The starting design is a 92-residue minibinder against a Cro/CI family transcriptional regulator from Eikenella. Its first strand pairs with a target strand, with a loop and its second helix adding contacts alongside. All structures and effects on binding described here are computed, and none is measured.

Target sequence: MEKVPLLEYARKNGQYRTAKDLKISQGAVSKAISSGRNIFVYHKNGKLFAEEIRAFPVARHERREVG

Starting design: PPPPPPLTIRIVLEQVEDDGDEHPRLVIEIGRPGDPNPRRYESDFDPDGGFPPFKSRAEREAVAREIAERYGLDYEDFLAFLDELAEEDEED

This is the structural model for those sequences.
Amino acid sequence: MEKVPLLEYARKNGQYRTAKDLKISQGAVSKAISSGRNIFVYHKNGKLFAEEIRAFPVARHERREVG
Amino acid sequence: PPPPPPLTIRIVLEQVEDDGDEHPRLVIEIGRPGDPNPRRYESDFDPDGGFPPFKSRAEREAVAREIAERYGLDYEDFLAFLDELAEEDEED
Repeated sequence: MEKVPLLEYARKNGQYRTAKDLKISQGAVSKAISSGRNIFVYHKNGKLFAEEIRAFPVARHERREVG
Repeated sequence: PPPPPPLTIRIVLEQVEDDGDEHPRLVIEIGRPGDPNPRRYESDFDPDGGFPPFKSRAEREAVAREIAERYGLDYEDFLAFLDELAEEDEED
């Protein structure tokens, strides 16, 4: 299954089911969603995983031909 | 300063078996896109705690030293980035 935003997964399945599938509390699911993080979920080996990908440094451009 | 290539920090909540029980764990992988040898860190996870990578400041300092040296980053900048990630998950 392809990766799905955590928010969308929770909208479809409910936060309780999402928490059960991830084996974390509903409060942790709610917190992850409300924090505005770009968290995605996907299945692997019959289990639901969640991932968040960040970049460092934040992609702040760098068109610096002008210094 | 010269523009370094960006790192990808992949924070994964996965299910692992430990002592015969299955439980969630955070796995943090840090490297460039396509890097064949990214650095991988594992941490126990509090099911009530959200997604906090690296629980302690000492862990963040150790990781920041290793990653900054490995990829030529500014230690303080990367450490501040890790601290910010941890703070984002500190809500009660």

Binder Leu7, Ile9, Ile11 and Leu13 form backbone hydrogen bonds with target Phe56, Arg54, Glu52 and Ala50, respectively. Binder Leu13, Phe45, Pro47 and Phe51 gather around target Ile24, while binder Leu73, Phe78 and Phe81 meet target Phe56. Each trial edits the reference, meaning the best binder so far, which is initially this design.

Trial 1 changes Ile9 to His and Leu13 to Glu in the first strand. Ile9 rests against target Arg54 and Ala55, and Leu13 against target Leu22, Ile24 and Ala50. The bottom line is far poorer predicted binding, and the edits are dropped. The variant cannot be placed reliably on the target, possibly because polar side chains replace nonpolar ones along the paired strand.

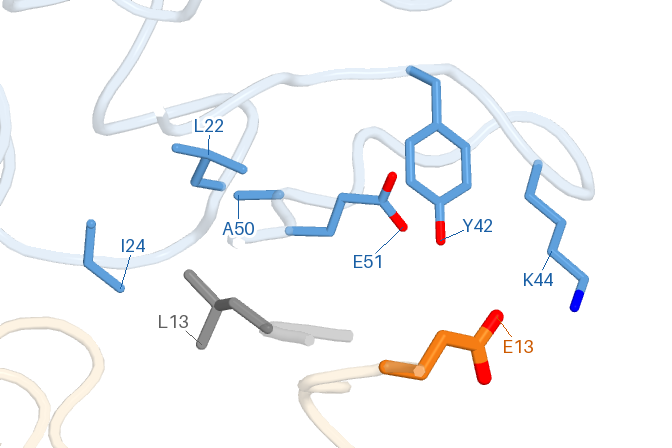
Leu13 to Glu, overlaid on the reference pose, with the old side chain gray, the new one orange and target Leu22, Ile24, Tyr42, Lys44, Ala50 and Glu51 blue. Here and below, any dashes link polar atoms that lie close in one sampled model; the discussion ignores those that don't recur across predictions.

Trial 2 changes Leu7 to Phe, Phe45 to Leu and Glu91 to Arg. Leu7 pairs with target Phe56, loop residue Phe45 contacts target Ile24, and Glu91 in the tail grazes target Lys31. The expected effect on affinity is detrimental, so the reference stands. Phe7 keeps the backbone bond, but Leu45 scarcely reaches Ile24 and binder Ile9 loses its packing. Either loss could contribute.

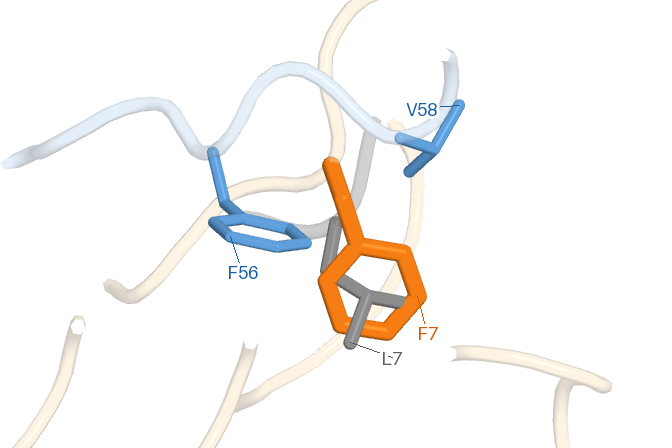
Leu7 to Phe, beside target Phe56 and Val58.

Trial 3 changes Glu14 to Asp in the first strand, with Gly49 to Ser and Phe51 to Thr in the loop. Glu14 lies against target Phe49, Gly49 skims target Lys31, and Phe51 contacts target Ile24, Ala32, Ile39 and Ala50. The model says the interface stays about as strong, and the edits are not kept. Packing fades at positions 14 and 51, while backbone hydrogen bonds form from Ser49 to target Lys31 and binder Asp48 to target Ser25, perhaps compensating.

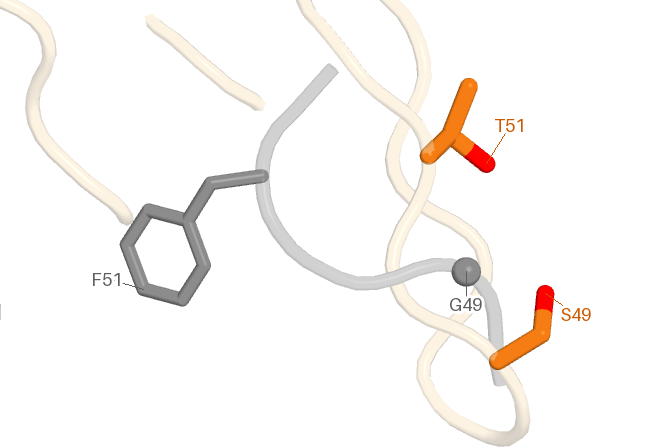
Phe51 to Thr and Gly49 to Ser, with the reference overlaid on the new pose.

Trial 4 changes Leu13 to Phe and Pro24 to Ala. Leu13 occupies the patch formed by target Leu22, Ile24 and Ala50, and second-strand Pro24 leans on target Lys23. Where these edits are made, predicted affinity slips, and both are discarded. Phe13 packs only against Ala50, Ala24 makes little contact, and binder Pro47 loses its packing with target Ile24, suggesting a looser local fit.

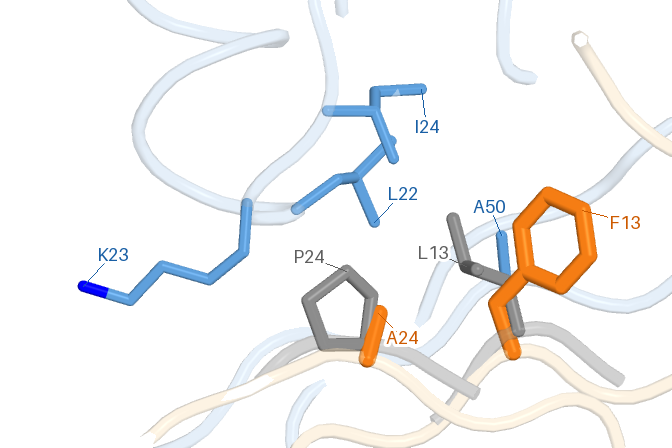
Leu13 to Phe and Pro24 to Ala, with target Leu22, Lys23, Ile24 and Ala50.

Trial 5 pairs Leu13 to Phe, at the same patch, with Glu90 to Pro in the second helix, where Glu90 brushes target Lys31. The variant behaves as a compromised binder in the model and is set aside. Phe13 keeps leucine's contacts this time, but binder Pro24 and Pro47 lose packing and binder Asp89 loses its bond to Lys31. The ring may crowd its neighbours, or proline may disturb the helix end.

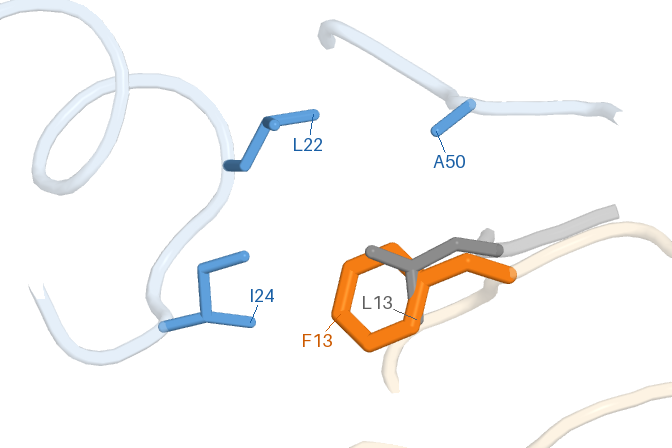
Leu13 to Phe, with target Leu22, Ile24 and Ala50.

Trial 6 changes Pro3 to Arg, Leu13 to Glu and Pro24 to Leu. Pro3, near the N-terminus, has no lasting contact, Leu13 fills the nonpolar patch, and Pro24 meets target Lys23. The net prediction is poorer binding, leaving the reference unchanged. Leu24 still meets Lys23 and Arg3 stays free, but Glu13 retains only its backbone bond. A carboxylate probably suits this patch badly.

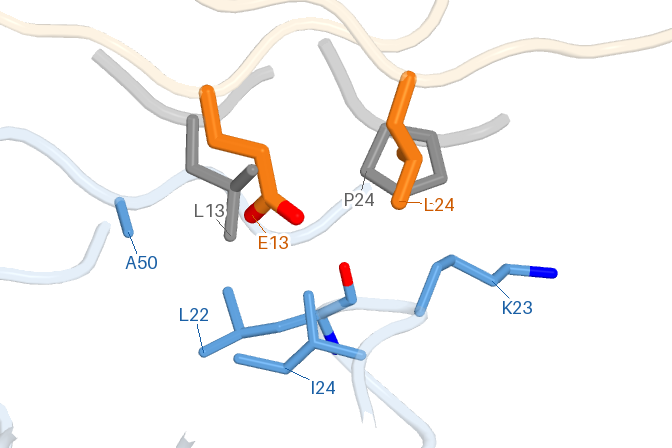
Leu13 to Glu and Pro24 to Leu, with target Leu22, Lys23, Ile24 and Ala50.

Trial 7 changes only Phe51 to Ile, replacing the loop ring that touches target Ile24, Ala32, Ile39 and Ala50. No appreciable effect on affinity is expected, and Phe51 stays. Ile51 holds the Ile24 contact and adds a backbone hydrogen bond to target Arg37. As in trial 3, the ring appears dispensable despite its broad reach.

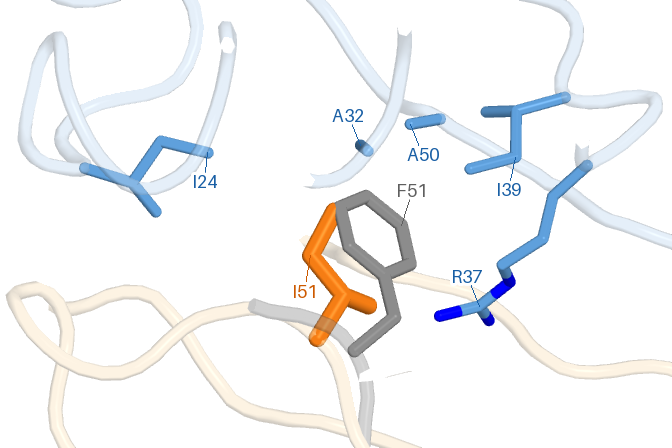
Phe51 to Ile, among target Ile24, Ala32, Arg37, Ile39 and Ala50.

Trial 8 changes Pro3 to Lys and Glu91 to Arg at opposite ends of the binder. Pro3 has no stable partner, and Glu91 only grazes target Lys31. The model says the interface is left intact, and neither edit is adopted. Neither new side chain settles on the target, which likely explains the indifference.

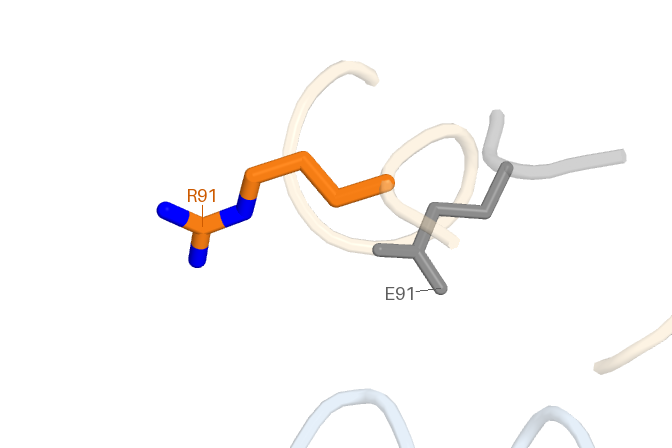
Glu91 to Arg, with the reference overlaid on the new pose.

Trial 9 changes only Leu7 to Glu, where the first strand bonds to the backbone of target Phe56. With this edit, computed affinity falls, so Leu7 stays. The backbone bond survives, but packing shifts elsewhere: binder Ile9, Leu13 and Phe81 lose target Ala55, Leu22 and Phe56, respectively, while binder Thr8, Ile30 and Leu73 gain contacts. Since Ile9 also loosens in the Phe7 variant, leucine may help seat the strand.

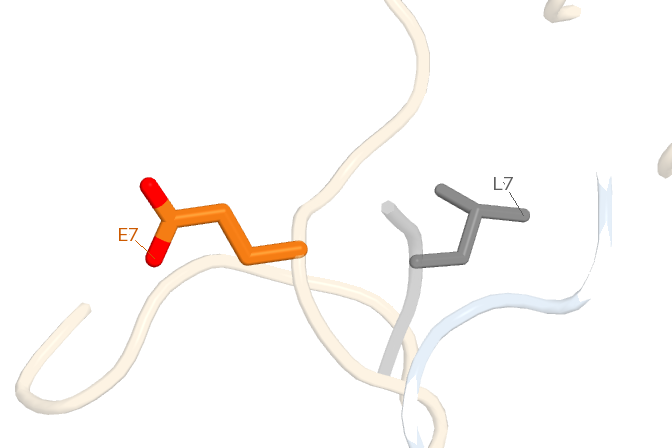
Leu7 to Glu, with the reference overlaid on the new pose.

Trial 10 changes Glu84 to Arg at a second-helix position with no persistent target contact. The variant is modelled as equivalent to the reference and does not replace it. Arg84 just reaches target Val58, apparently too lightly to matter.

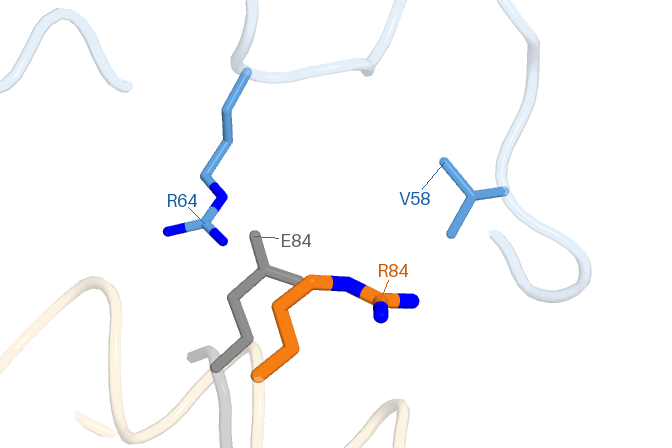
Glu84 to Arg, near target Val58 and Arg64.

Trial 11 changes Gln15 to Thr, Glu84 to Arg and Asp92 to Gln. First-strand Gln15 lies against target Lys23 and Lys47 and bonds to the backbone of target Leu22, whereas Glu84 and terminal Asp92 have no stable partners. The upshot is improved predicted binding, and this variant becomes the reference. Thr15 keeps both lysine contacts and bonds instead to the backbone of target Leu48, while binder Arg10 and Ile11 gain packing along the target strand. Arg84 stays free and Gln92 skims target Ser34. Threonine's preference for strands may firm up the pairing, although its contribution is not isolated.

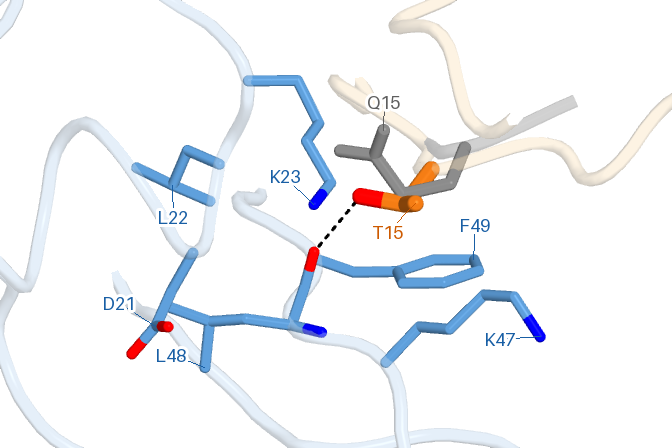
Gln15 to Thr, with target Asp21, Leu22, Lys23, Lys47, Leu48 and Phe49.

Trial 12 changes Ile11 to Met and Gly49 to Glu. First-strand Ile11 pairs with and rests against target Glu52, and loop residue Gly49 now has a backbone hydrogen bond to target Lys31. Essentially no effect on affinity is expected, and the reference holds. Both replacements keep these contacts, plausibly because backbone bonds can survive a change of side chain.

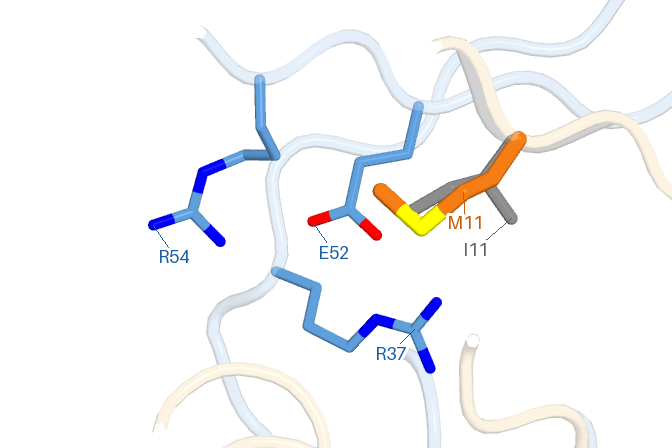
Ile11 to Met, with target Arg37, Glu52 and Arg54.

Trial 13 changes Thr8 to Pro, Leu13 to Arg and Thr15 to Val, all in the first strand. Thr8 brushes target Ile53 and Arg54, Leu13 fills its patch, and Thr15 bonds to target Leu48 beside target Lys23 and Lys47. The model says these edits greatly weaken the interface, and they are dropped. Arg13 still contacts target Leu22 and Ile24, but Val15 loses the Leu48 bond and the Lys47 contact. The missing hydroxyl, a charge at the patch and a strand-distorting proline are all possible causes.

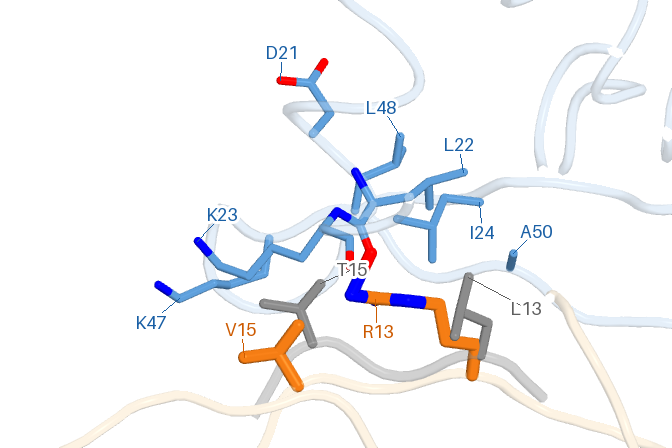
Leu13 to Arg and Thr15 to Val, with target residues including Leu22, Lys23, Ile24, Lys47 and Leu48.

Trial 14 changes Ile9 to Val and Gly49 to Glu. Ile9 lies along target Arg54 and Ala55, and the Gly49 backbone bonds to target Lys31. Where both edits are made, predicted affinity climbs, and both enter the reference. Val9 keeps its pairing and packing with Arg54 but no longer contacts Ala55, and Glu49 keeps the Lys31 bond. These contacts do not explain the gain, and neither edit is tested alone.

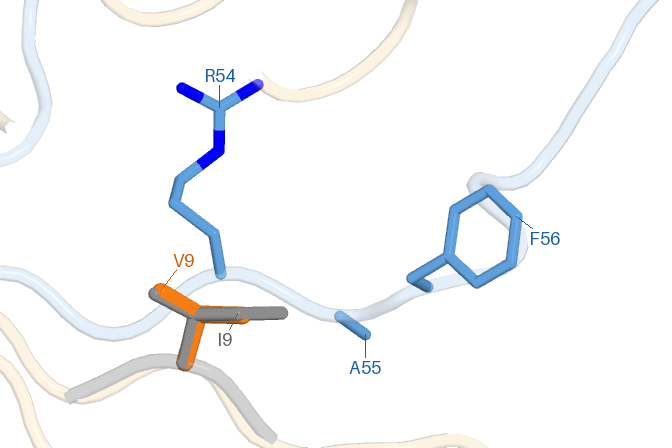
Ile9 to Val, beside target Arg54, Ala55 and Phe56.

Trial 15 changes Pro47 to Lys and Phe81 to Ile. Loop residue Pro47 touches target Ile24 and pairs with target Ser25, while second-helix Phe81 now covers target Ala55, Phe56 and Val58. The variant is predicted to be a severely compromised binder and is discarded. Lys47 preserves the loop contacts, but Ile81 reaches only Phe56, which loses its contacts with binder Leu73 and Phe78. The nonpolar cluster may need the larger ring, though losing proline's rigidity could also matter.

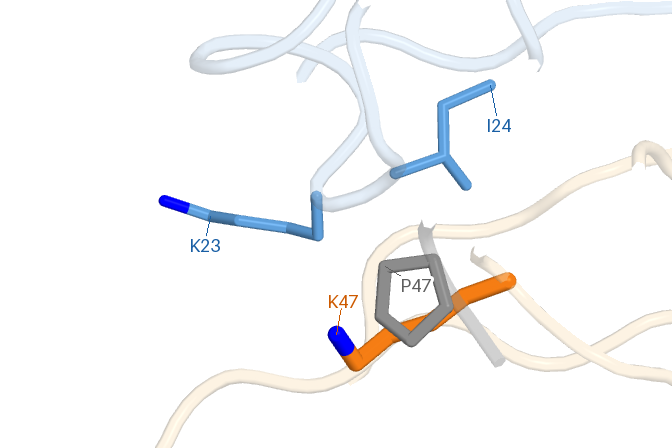
Pro47 to Lys, beside target Lys23 and Ile24.

Trial 16 changes only Asp89 to Ala in the second helix, where the reference has salt bridges to target Lys31 and Arg37. The bottom line is improved computed binding, and the variant becomes the reference. Ala89 rests against Arg37, and binder Glu88 no longer sits close to the like-charged target Glu52. The new packing and reduced repulsion may outweigh the lost salt bridges, which often contribute little when exposed to water.

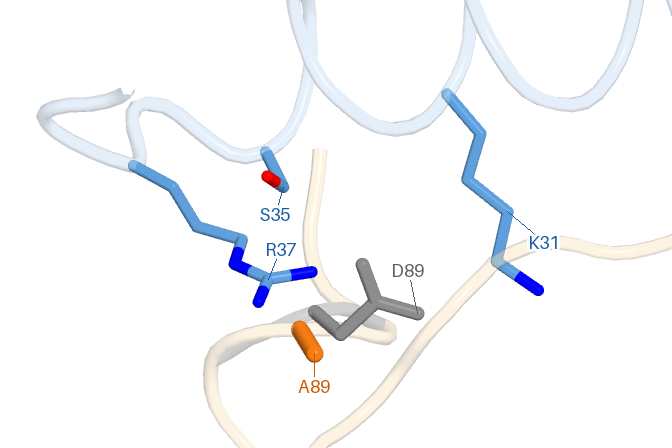
Asp89 to Ala, with target Lys31, Ser35 and Arg37.

Trial 17 changes Val9 to Asp, Ile11 to Arg and Thr15 to Glu. These first-strand residues hydrogen-bond to target Arg54, Glu52 and Leu48, respectively. The expected effect on affinity is strongly detrimental, and the edits are rejected. No dependable bound arrangement emerges, so new contacts cannot be assigned. Exchanging beta-branched residues for charged ones probably destabilizes the pairing strand.

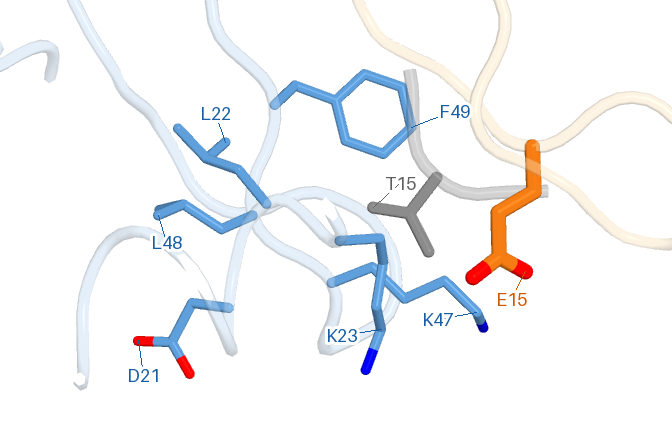
Thr15 to Glu, overlaid on the reference pose, with target Asp21, Leu22, Lys23, Lys47, Leu48 and Phe49.

The best design overall comes from trial 16 and carries Ile9 to Val, Gln15 to Thr, Gly49 to Glu, Glu84 to Arg, Asp89 to Ala and Asp92 to Gln. Its interface is confidently modelled, and its predicted binding is far better than that of the starting design.

Final design: PPPPPPLTVRIVLETVEDDGDEHPRLVIEIGRPGDPNPRRYESDFDPDEGFPPFKSRAEREAVAREIAERYGLDYEDFLAFLDRLAEEAEEQ

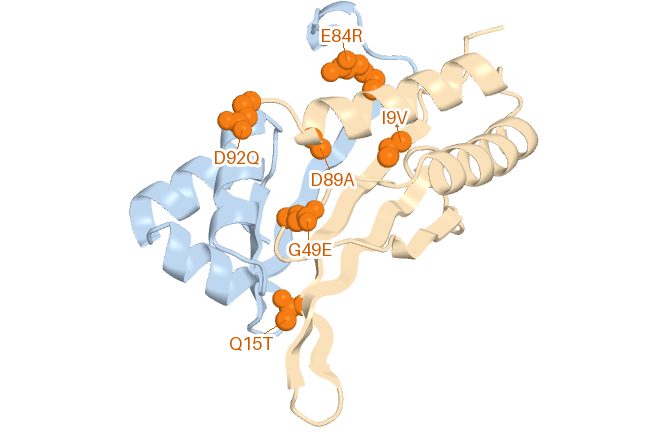
The final complex, with the target pale blue, the binder pale orange and side chains that differ from the start as orange spheres.

Against this target, the predictions favor a binder strand that pairs with the backbone from target Ala50 to Phe56. The preferred strand has leucine at binder position 7, valine at 9, isoleucine or methionine at 11, and leucine at 13 against target Leu22 and Ile24. Threonine at 15 extends the hydrogen bonding to target Leu48, although it and Val9 are supported only in combination with other edits.

Beside the strand, the predictions favor keeping binder Leu73, Phe78 and Phe81 around target Phe56, keeping binder Pro47 by target Ile24, and placing alanine rather than aspartate at binder position 89 against target Arg37. Binder position 51 accepts smaller side chains, and positions 3, 84 and 91 tolerate changes of charge. The main things to avoid are new charges at binder positions 7, 9, 11, 13 and 15 and an aromatic ring at 13. Every variant with such an edit has poorer predicted binding, though only Leu7 to Glu is tested alone.